The surface this binder covers is a largely helical patch of an ArnR1-like winged helix-turn-helix domain-containing protein from Nitrososphaerota, where leucines, isoleucines and phenylalanines lie among polar side chains.

The target sequence, possibly one domain of the protein: MKYRSRTDIFASILQSANNPKGVGITTIMYKSFLSHYQLKKYLSIMLENDLIKLEAEEHLYKITEKGLRFLQLFSNINELIDTTKEYNI

The starting design, a 72-residue minibinder: QEEEEEALEKAIEALAALIEKFAKKSGGKNSTSSKKIRAAPILLARAKKTKDKKIKKELIDEALLIIIKAID

The two are predicted to dock like this:
Amino acid sequence: MKYRSRTDIFASILQSANNPKGVGITTIMYKSFLSHYQLKKYLSIMLENDLIKLEAEEHLYKITEKGLRFLQLFSNINELIDTTKEYNI
Amino acid sequence: QEEEEEALEKAIEALAALIEKFAKKSGGKNSTSSKKIRAAPILLARAKKTKDKKIKKELIDEALLIIIKAID
Repeated sequence: MKYRSRTDIFASILQSANNPKGVGITTIMYKSFLSHYQLKKYLSIMLENDLIKLEAEEHLYKITEKGLRFLQLFSNINELIDTTKEYNI
Repeated sequence: QEEEEEALEKAIEALAALIEKFAKKSGGKNSTSSKKIRAAPILLARAKKTKDKKIKKELIDEALLIIIKAID
């Protein structure tokens, strides 16, 4: 895991938070390999853009419908890039 | 190497098609979202010209973010 673009990191966070009951910040930190400081920065941007939501009562993060659409777009674009690489050995 | 560049070019073209779809929807609403979406083609044009795969991916990422902001 040498380099991750900003949207690679967003996707990792959303995948880590893909739980119907929501996911706490500590679990997201472990699954996405981010420090607390880095994760709070990315979460702020993602909340502002409605990719993720915070259920304040339980301090749990949930992926939004817009976040799911983002993951689908991200996967489609990366499949075009990575599929060529995988099948071309 | 050449096939990896071809895949990136196809990804750029797919994004350009999506942007055109969203621009038509946003244009009908006459919103600031249609102005924001217009920055994405500029980023994709730069991605086409850049030979550095890392920079291509970064420009594609920025375009994705603009599209996501526009679909709000």

Every structure here, and every gain or loss, is estimated by computation rather than measured.

At the start, binder helix 1 lies against target Leu73, Ile77 and Ile81, while helix 3 reaches target Thr7, Phe10, Leu51 and Phe70. Each trial makes substitutions in the best binder so far, the incumbent. Whatever a binder residue is said to touch belongs to the target.

Trial 1 makes D61E and I68L in helix 3. Asp61 hydrogen-bonds to target Ser5 and Thr7, and Ile68 rests on Leu51 and Phe70. In this variant, predicted recognition of the target is poorer, so the starting design stays. No reliable binding arrangement emerges to show which substitution is responsible.

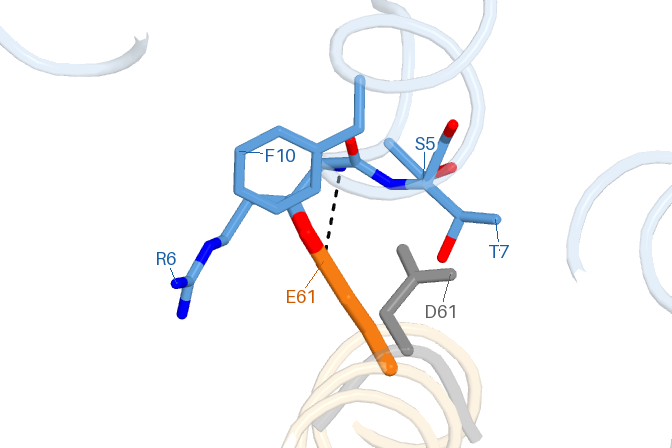
D61E near target Ser5, Arg6, Thr7 and Phe10, with the old side chain gray, the new one orange and target residues blue. In every panel, a dashed line is a polar contact in that particular model; some don't hold up in repeat predictions, and the text doesn't count them.

Trial 2 combines L15V in helix 1 with K57V and I68M in helix 3. Leu15 touches target Ile77, Lys57 has no steady partner, and Ile68 meets Leu51 and Phe70. Introducing these raises predicted affinity, and all three are kept. Val15 retains Ile77, Val57 finds Tyr3, and Met68 adds Phe10 and Asn49 while giving up a backbone hydrogen bond to Lys66. Flexible methionine may fit this hydrophobic cluster better, though its contribution is not isolated.

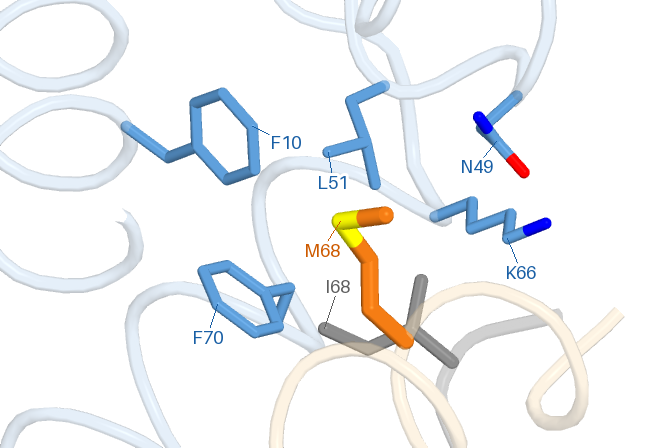
I68M among target Phe10, Asn49, Leu51, Lys66 and Phe70.

Trial 3 places E4K and V15R in helix 1, where Glu4 grazes target Thr84 and Val15 sits against Ile77. If the binder acquires both, the complex is expected to be less stable, and the incumbent stands. The variant cannot be placed confidently, but a charge beside nonpolar Ile77 is a plausible cost.

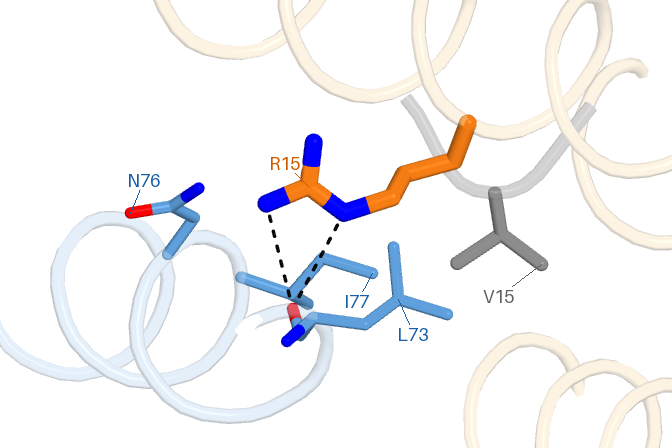
V15R beside target Leu73, Asn76 and Ile77.

Trial 4 makes L18A in helix 1 and V57I in helix 3. Leu18 contacts target Leu73 and Ile77, and Val57 contacts Tyr3. Assessed computationally, this binder outperforms the incumbent and replaces it. Ala18 keeps Leu73, Ile57 switches to Ile81, and binder Leu64 and Ile67 now reach Leu73. A smaller residue at 18 may let helix 3 settle closer.

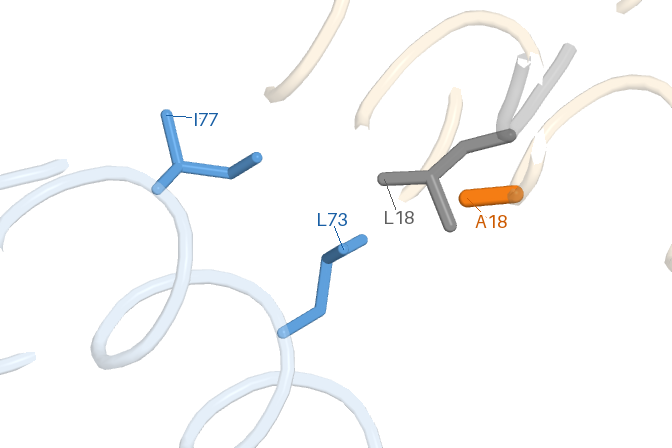
L18A next to target Leu73 and Ile77.

Trial 5 pairs A14D in helix 1 with K69L in helix 3. Ala14 only brushes target Ile77 and Leu80, as Lys69 does Asn49. Modelled recognition is far poorer in this variant, which is dropped. There is no dependable structure to inspect, though aspartate would probably be poorly solvated against those two hydrophobic side chains.

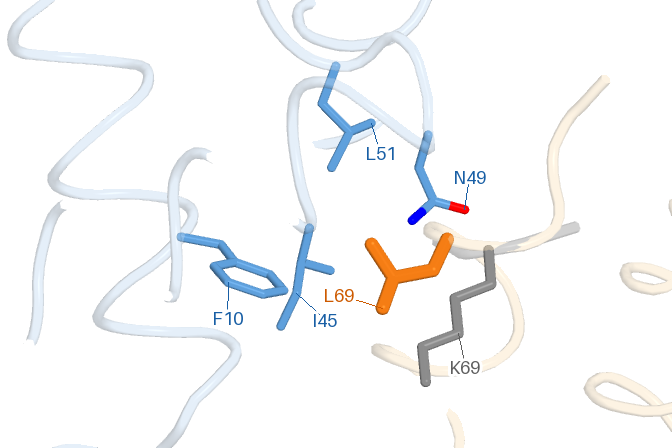
K69L near target Phe10, Ile45, Asn49 and Leu51.

Trial 6 tries D61N and M68V. Asp61 hydrogen-bonds to target Ser5 and Thr7, while Met68 lies against Phe10, Leu51 and Phe70. Introducing the pair sharply lowers predicted affinity, and neither is kept. The new contacts are uncertain; losing either aspartate's charge or methionine's reach could matter.

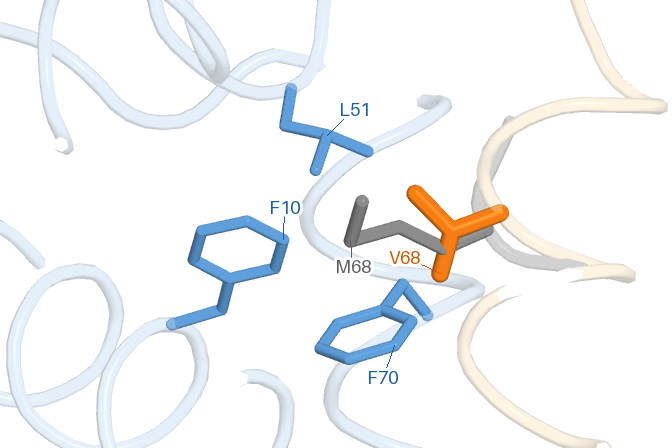
M68V facing target Phe10, Leu51 and Phe70.

Trial 7 brings A7R and K10L in helix 1, K54Q in helix 3 and D72N at the C-terminus. Ala7 grazes target Leu80, Lys10 leans on it, Lys54 lacks a steady partner, and Asp72 skims Lys66 and Arg69. With all four, the complex is predicted to be more stable, making this the incumbent. Arg7 hydrogen-bonds to the backbone of Glu79 and Leu10 covers Leu80, while Gln54 and Asn72 make only glancing contacts. The added bond and a more hydrophobic partner for Leu80 are the likeliest contributors.

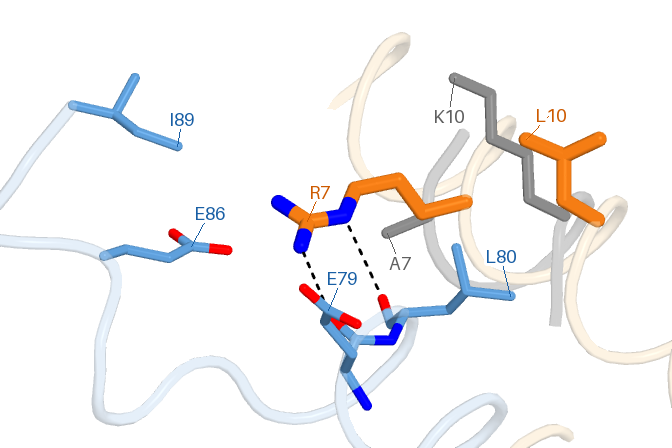
A7R and K10L with target Glu79, Leu80, Glu86 and Ile89.

Trial 8 makes E4Q and A14L in helix 1. Glu4 sits near the like charge of target Glu86, and Ala14 scarcely reaches Ile77. On assessment, the binder is predicted to outperform the incumbent, and both carry forward. Gln4 brushes Thr83 and Thr84, and Leu14 packs against Ile77. Relief of repulsion, fuller packing or both could explain the gain.

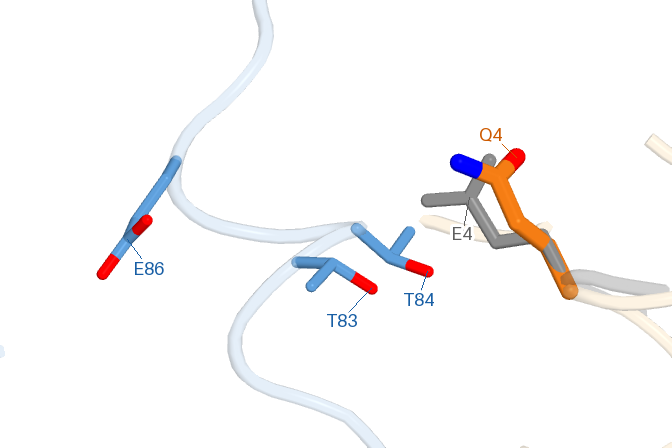
E4Q near target Thr83, Thr84 and Glu86.

Trial 9 introduces M68Y and K69F. Met68 occupies the target's Phe10, Leu51 and Phe70 cluster, while Lys69 touches Asn49 close to positively charged Arg6. Computed recognition is much poorer in this variant, so the incumbent remains. No trustworthy placement results; two adjacent aromatic rings may be too bulky here.

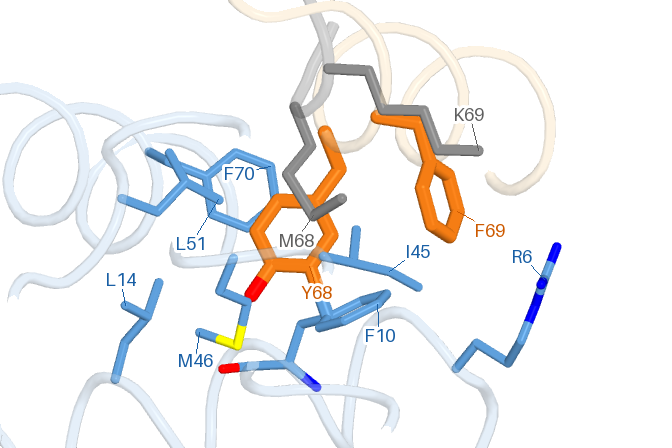
M68Y and K69F amid target Arg6, Phe10, Ile45, Leu51 and Phe70.

Trial 10 makes R7N and K25R in helix 1. Arg7 now lies along target Leu80 and hydrogen-bonds to Thr83, whereas Lys25 has no consistent contact. These substitutions lower predicted affinity and are set aside. Asn7 keeps Leu80 but lacks the hydrogen bond, and Arg25 finds no partner, suggesting that the shorter side chain at 7 is the cost.

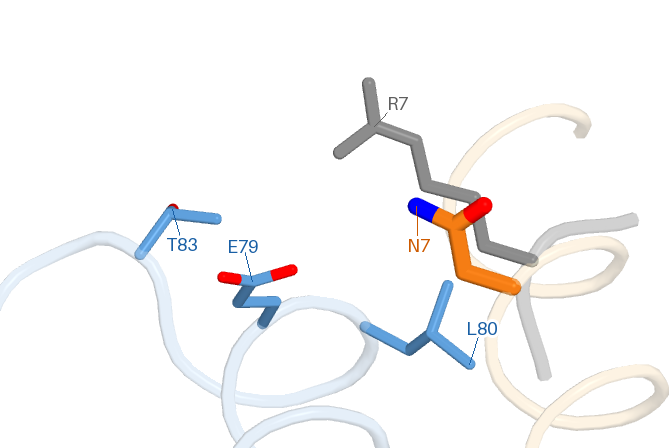
R7N beside target Glu79, Leu80 and Thr83.

Trial 11 combines L8M, L14F and I57S. Leu8 touches target Ile81, Leu14 touches Ile77, and Ile57 meets Thr84 and Lys85. Should the binder acquire these, the complex is expected to be far less stable, and the incumbent holds. Phe14 spreads over Leu73, Asn76, Ile77 and Leu80, but Met8 and Ser57 lose steady contact. Those losses may outweigh anything the ring adds.

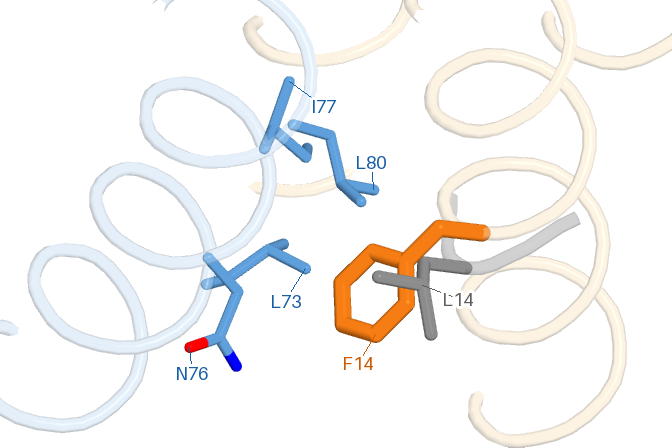
L14F with target Leu73, Asn76, Ile77 and Leu80.

Trial 12 tests A18H, D61E and M68F. Ala18 contacts target Leu73, Asp61 hydrogen-bonds to Thr7, and Met68 sits in its cluster. As modelled, this binder falls far short of the incumbent and is discarded. His18 keeps Leu73, Glu61 trades the Thr7 bond for a salt bridge with Arg6, and Phe68 extends to Ile45, Met46 and Phe74. Meanwhile binder Ile57 and Leu65 lose contacts, so the larger side chains may unseat helix 3.

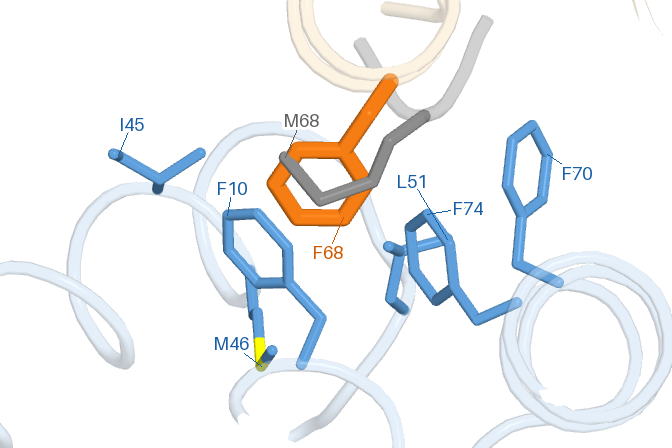
M68F among target Phe10, Ile45, Met46, Leu51, Phe70 and Phe74.

Trial 13 makes Q4W in helix 1 and K53T in helix 3. Gln4 lightly touches target Thr83 and Thr84, and Lys53 rests on Thr84. The variant's predicted recognition is far poorer, and it is not kept. Trp4 gains Ile81 and Thr83, but Thr53 has no steady partner and binder Ile57 loses Thr84 and Lys85. Helix 3's hold on this stretch may matter more than the tryptophan's packing.

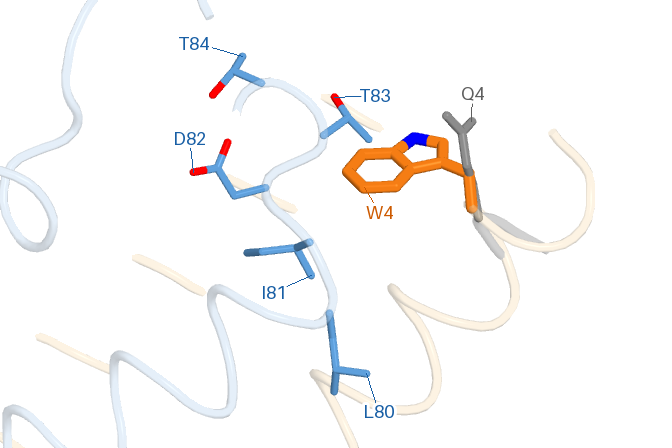
Q4W alongside target Leu80 through Thr84.

Trial 14 makes Q1S at the N-terminus and L44I in helix 2, where neither original residue steadily contacts the target. Introducing them raises computed affinity, giving a new incumbent. Ser1 and Ile44 have no steady partners either, so the contacts do not explain the gain.

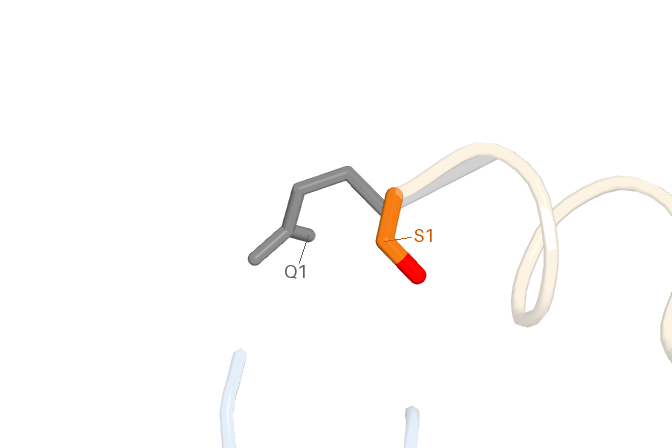
Q1S, with no target residue near enough to draw.

Trial 15 combines R7P, L14V and K53F, whose original residues meet target Leu80, Ile77 and Thr84, respectively. Assuming the binder takes all three, the predicted complex is much less stable, and the incumbent stays. The binder docks differently, with Pro7 in the Phe10 cluster, Val14 on Ile77 and Ile81, and Phe53 on Lys66 and Phe70. Proline removes arginine's hydrogen bonding and may distort helix 1, but cannot be singled out.

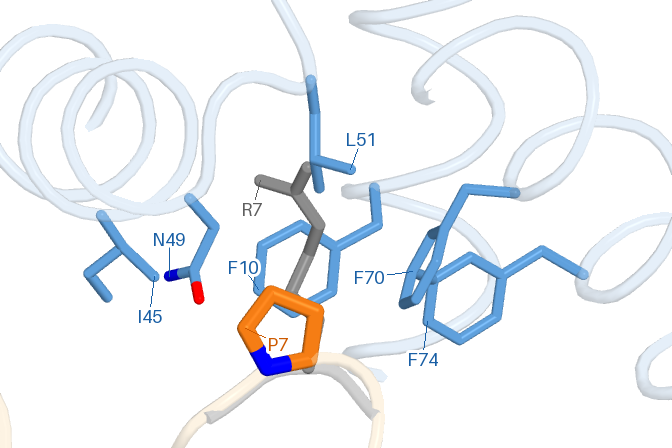
R7P near target Phe10, Ile45, Leu51, Phe70 and Phe74, with the old binder laid onto the new pose.

Trial 16 makes F22I alone, in helix 1, where Phe22 just brushes target Leu73. The binder is computed to outperform the incumbent and takes its place. Ile22 has no steady target contact, so although the gain belongs to this substitution, the contacts leave it unexplained.

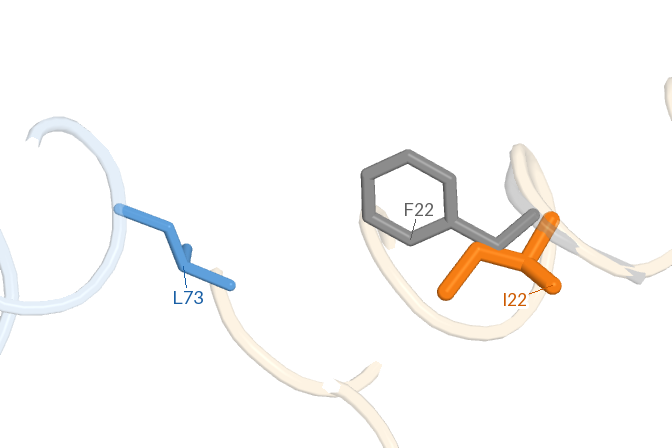
F22I near target Leu73.

Trial 17 places I60K and M68W in helix 3. Ile60 grazes target Ile77 and Ile81, and Met68 touches Phe10, Leu51 and Phe70. In this variant, recognition is predicted to be far poorer, leaving the incumbent unchanged. The binder shifts: Lys60 forms a salt bridge with Asp8, Trp68 leaves Phe10 and reaches Lys66, Arg69 and Leu73, and helix 1 loses packing on Leu80 and Ile81. Accommodating the charge or the large ring probably displaces it.

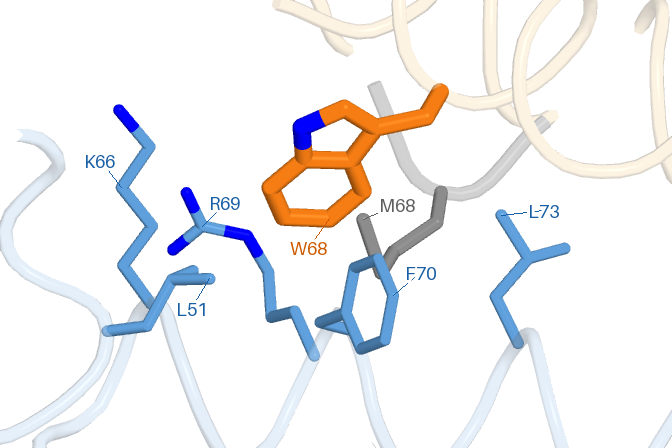
M68W with target Leu51, Lys66, Arg69, Phe70 and Leu73, the old binder overlaid on the new pose.

Trial 18 pairs R7S with M68V. Arg7 hydrogen-bonds to target Thr83 and the Leu80 backbone, and Met68 occupies its usual cluster. Introducing both greatly lowers predicted affinity, so neither is retained. Ser7 still touches Leu80 but makes neither bond, while Val68 keeps methionine's partners. The missing bonds, or looser packing by the smaller valine, may be responsible.

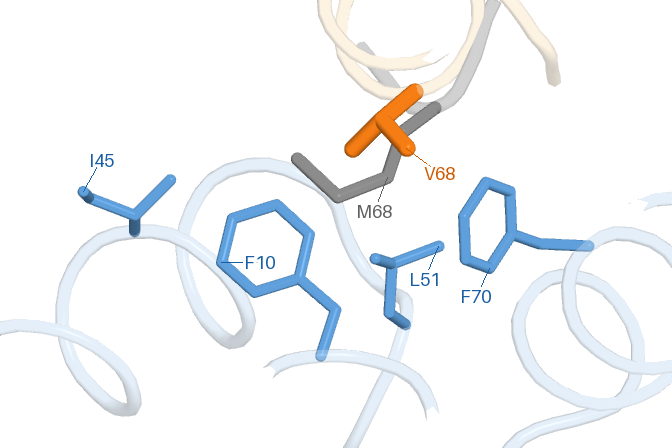
M68V among target Phe10, Ile45, Leu51 and Phe70.

Trial 19 makes R7E and, in helix 3, L64F. Arg7 bonds to target Leu80 and Thr83, and Leu64 nestles against Phe70, Leu73 and Ile77. With these substitutions, the complex is expected to be far less stable, and the incumbent stands. No reliable arrangement is found. Glutamate's side chain cannot donate arginine's hydrogen bonds, and phenylalanine may crowd its site.

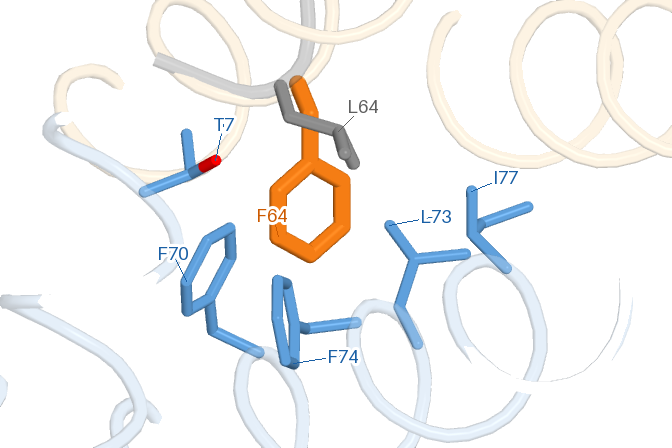
L64F near target Thr7, Phe70, Leu73, Phe74 and Ile77, with the variant laid onto the earlier design's pose.

The best design overall comes from trial 16. It carries Q1S, E4Q, A7R, K10L, A14L, L15V, L18A, F22I, L44I, K54Q, K57I, I68M and D72N, has a confidently modelled interface, and is predicted to bind far better than the start.

Its sequence: SEEQEERLELAIELVAAAIEKIAKKSGGKNSTSSKKIRAAPILIARAKKTKDKQIKIELIDEALLIIMKAIN

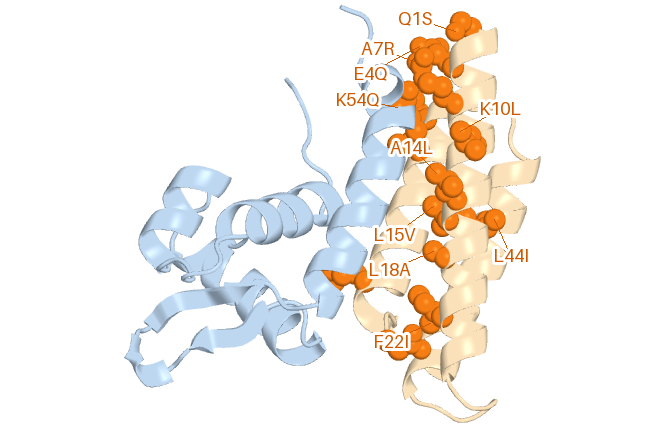
The final complex, with the target pale blue, the binder pale orange and side chains that differ from the start as orange spheres.

The predictions favor a binder that covers this target with moderately sized nonpolar side chains from two helices. On helix 1, Leu8, Leu10, Ala11, Leu14 and Val15 cover target Ile77, Leu80 and Ile81, with a small Ala18 against Leu73. On helix 3, Ile57 meets target Ile81, Thr84 and Lys85, Leu64 and Leu65 pack the middle, and flexible Met68 fits against target Phe10, Leu51 and Phe70. The favored polar anchors are a long hydrogen-bond donor, Arg7, for target Thr83 and the Leu80 backbone, and a short acceptor, Asp61, for target Thr7.

Because most substitutions come in groups, the cautions are inferences. The predictions disfavor charges at binder positions 14, 15 and 60, aromatic rings or valine at 68, phenylalanine at 64, and replacing Arg7 or Asp61. They also disfavor gaining a salt bridge or broad aromatic contact at the expense of packing elsewhere along the two helices.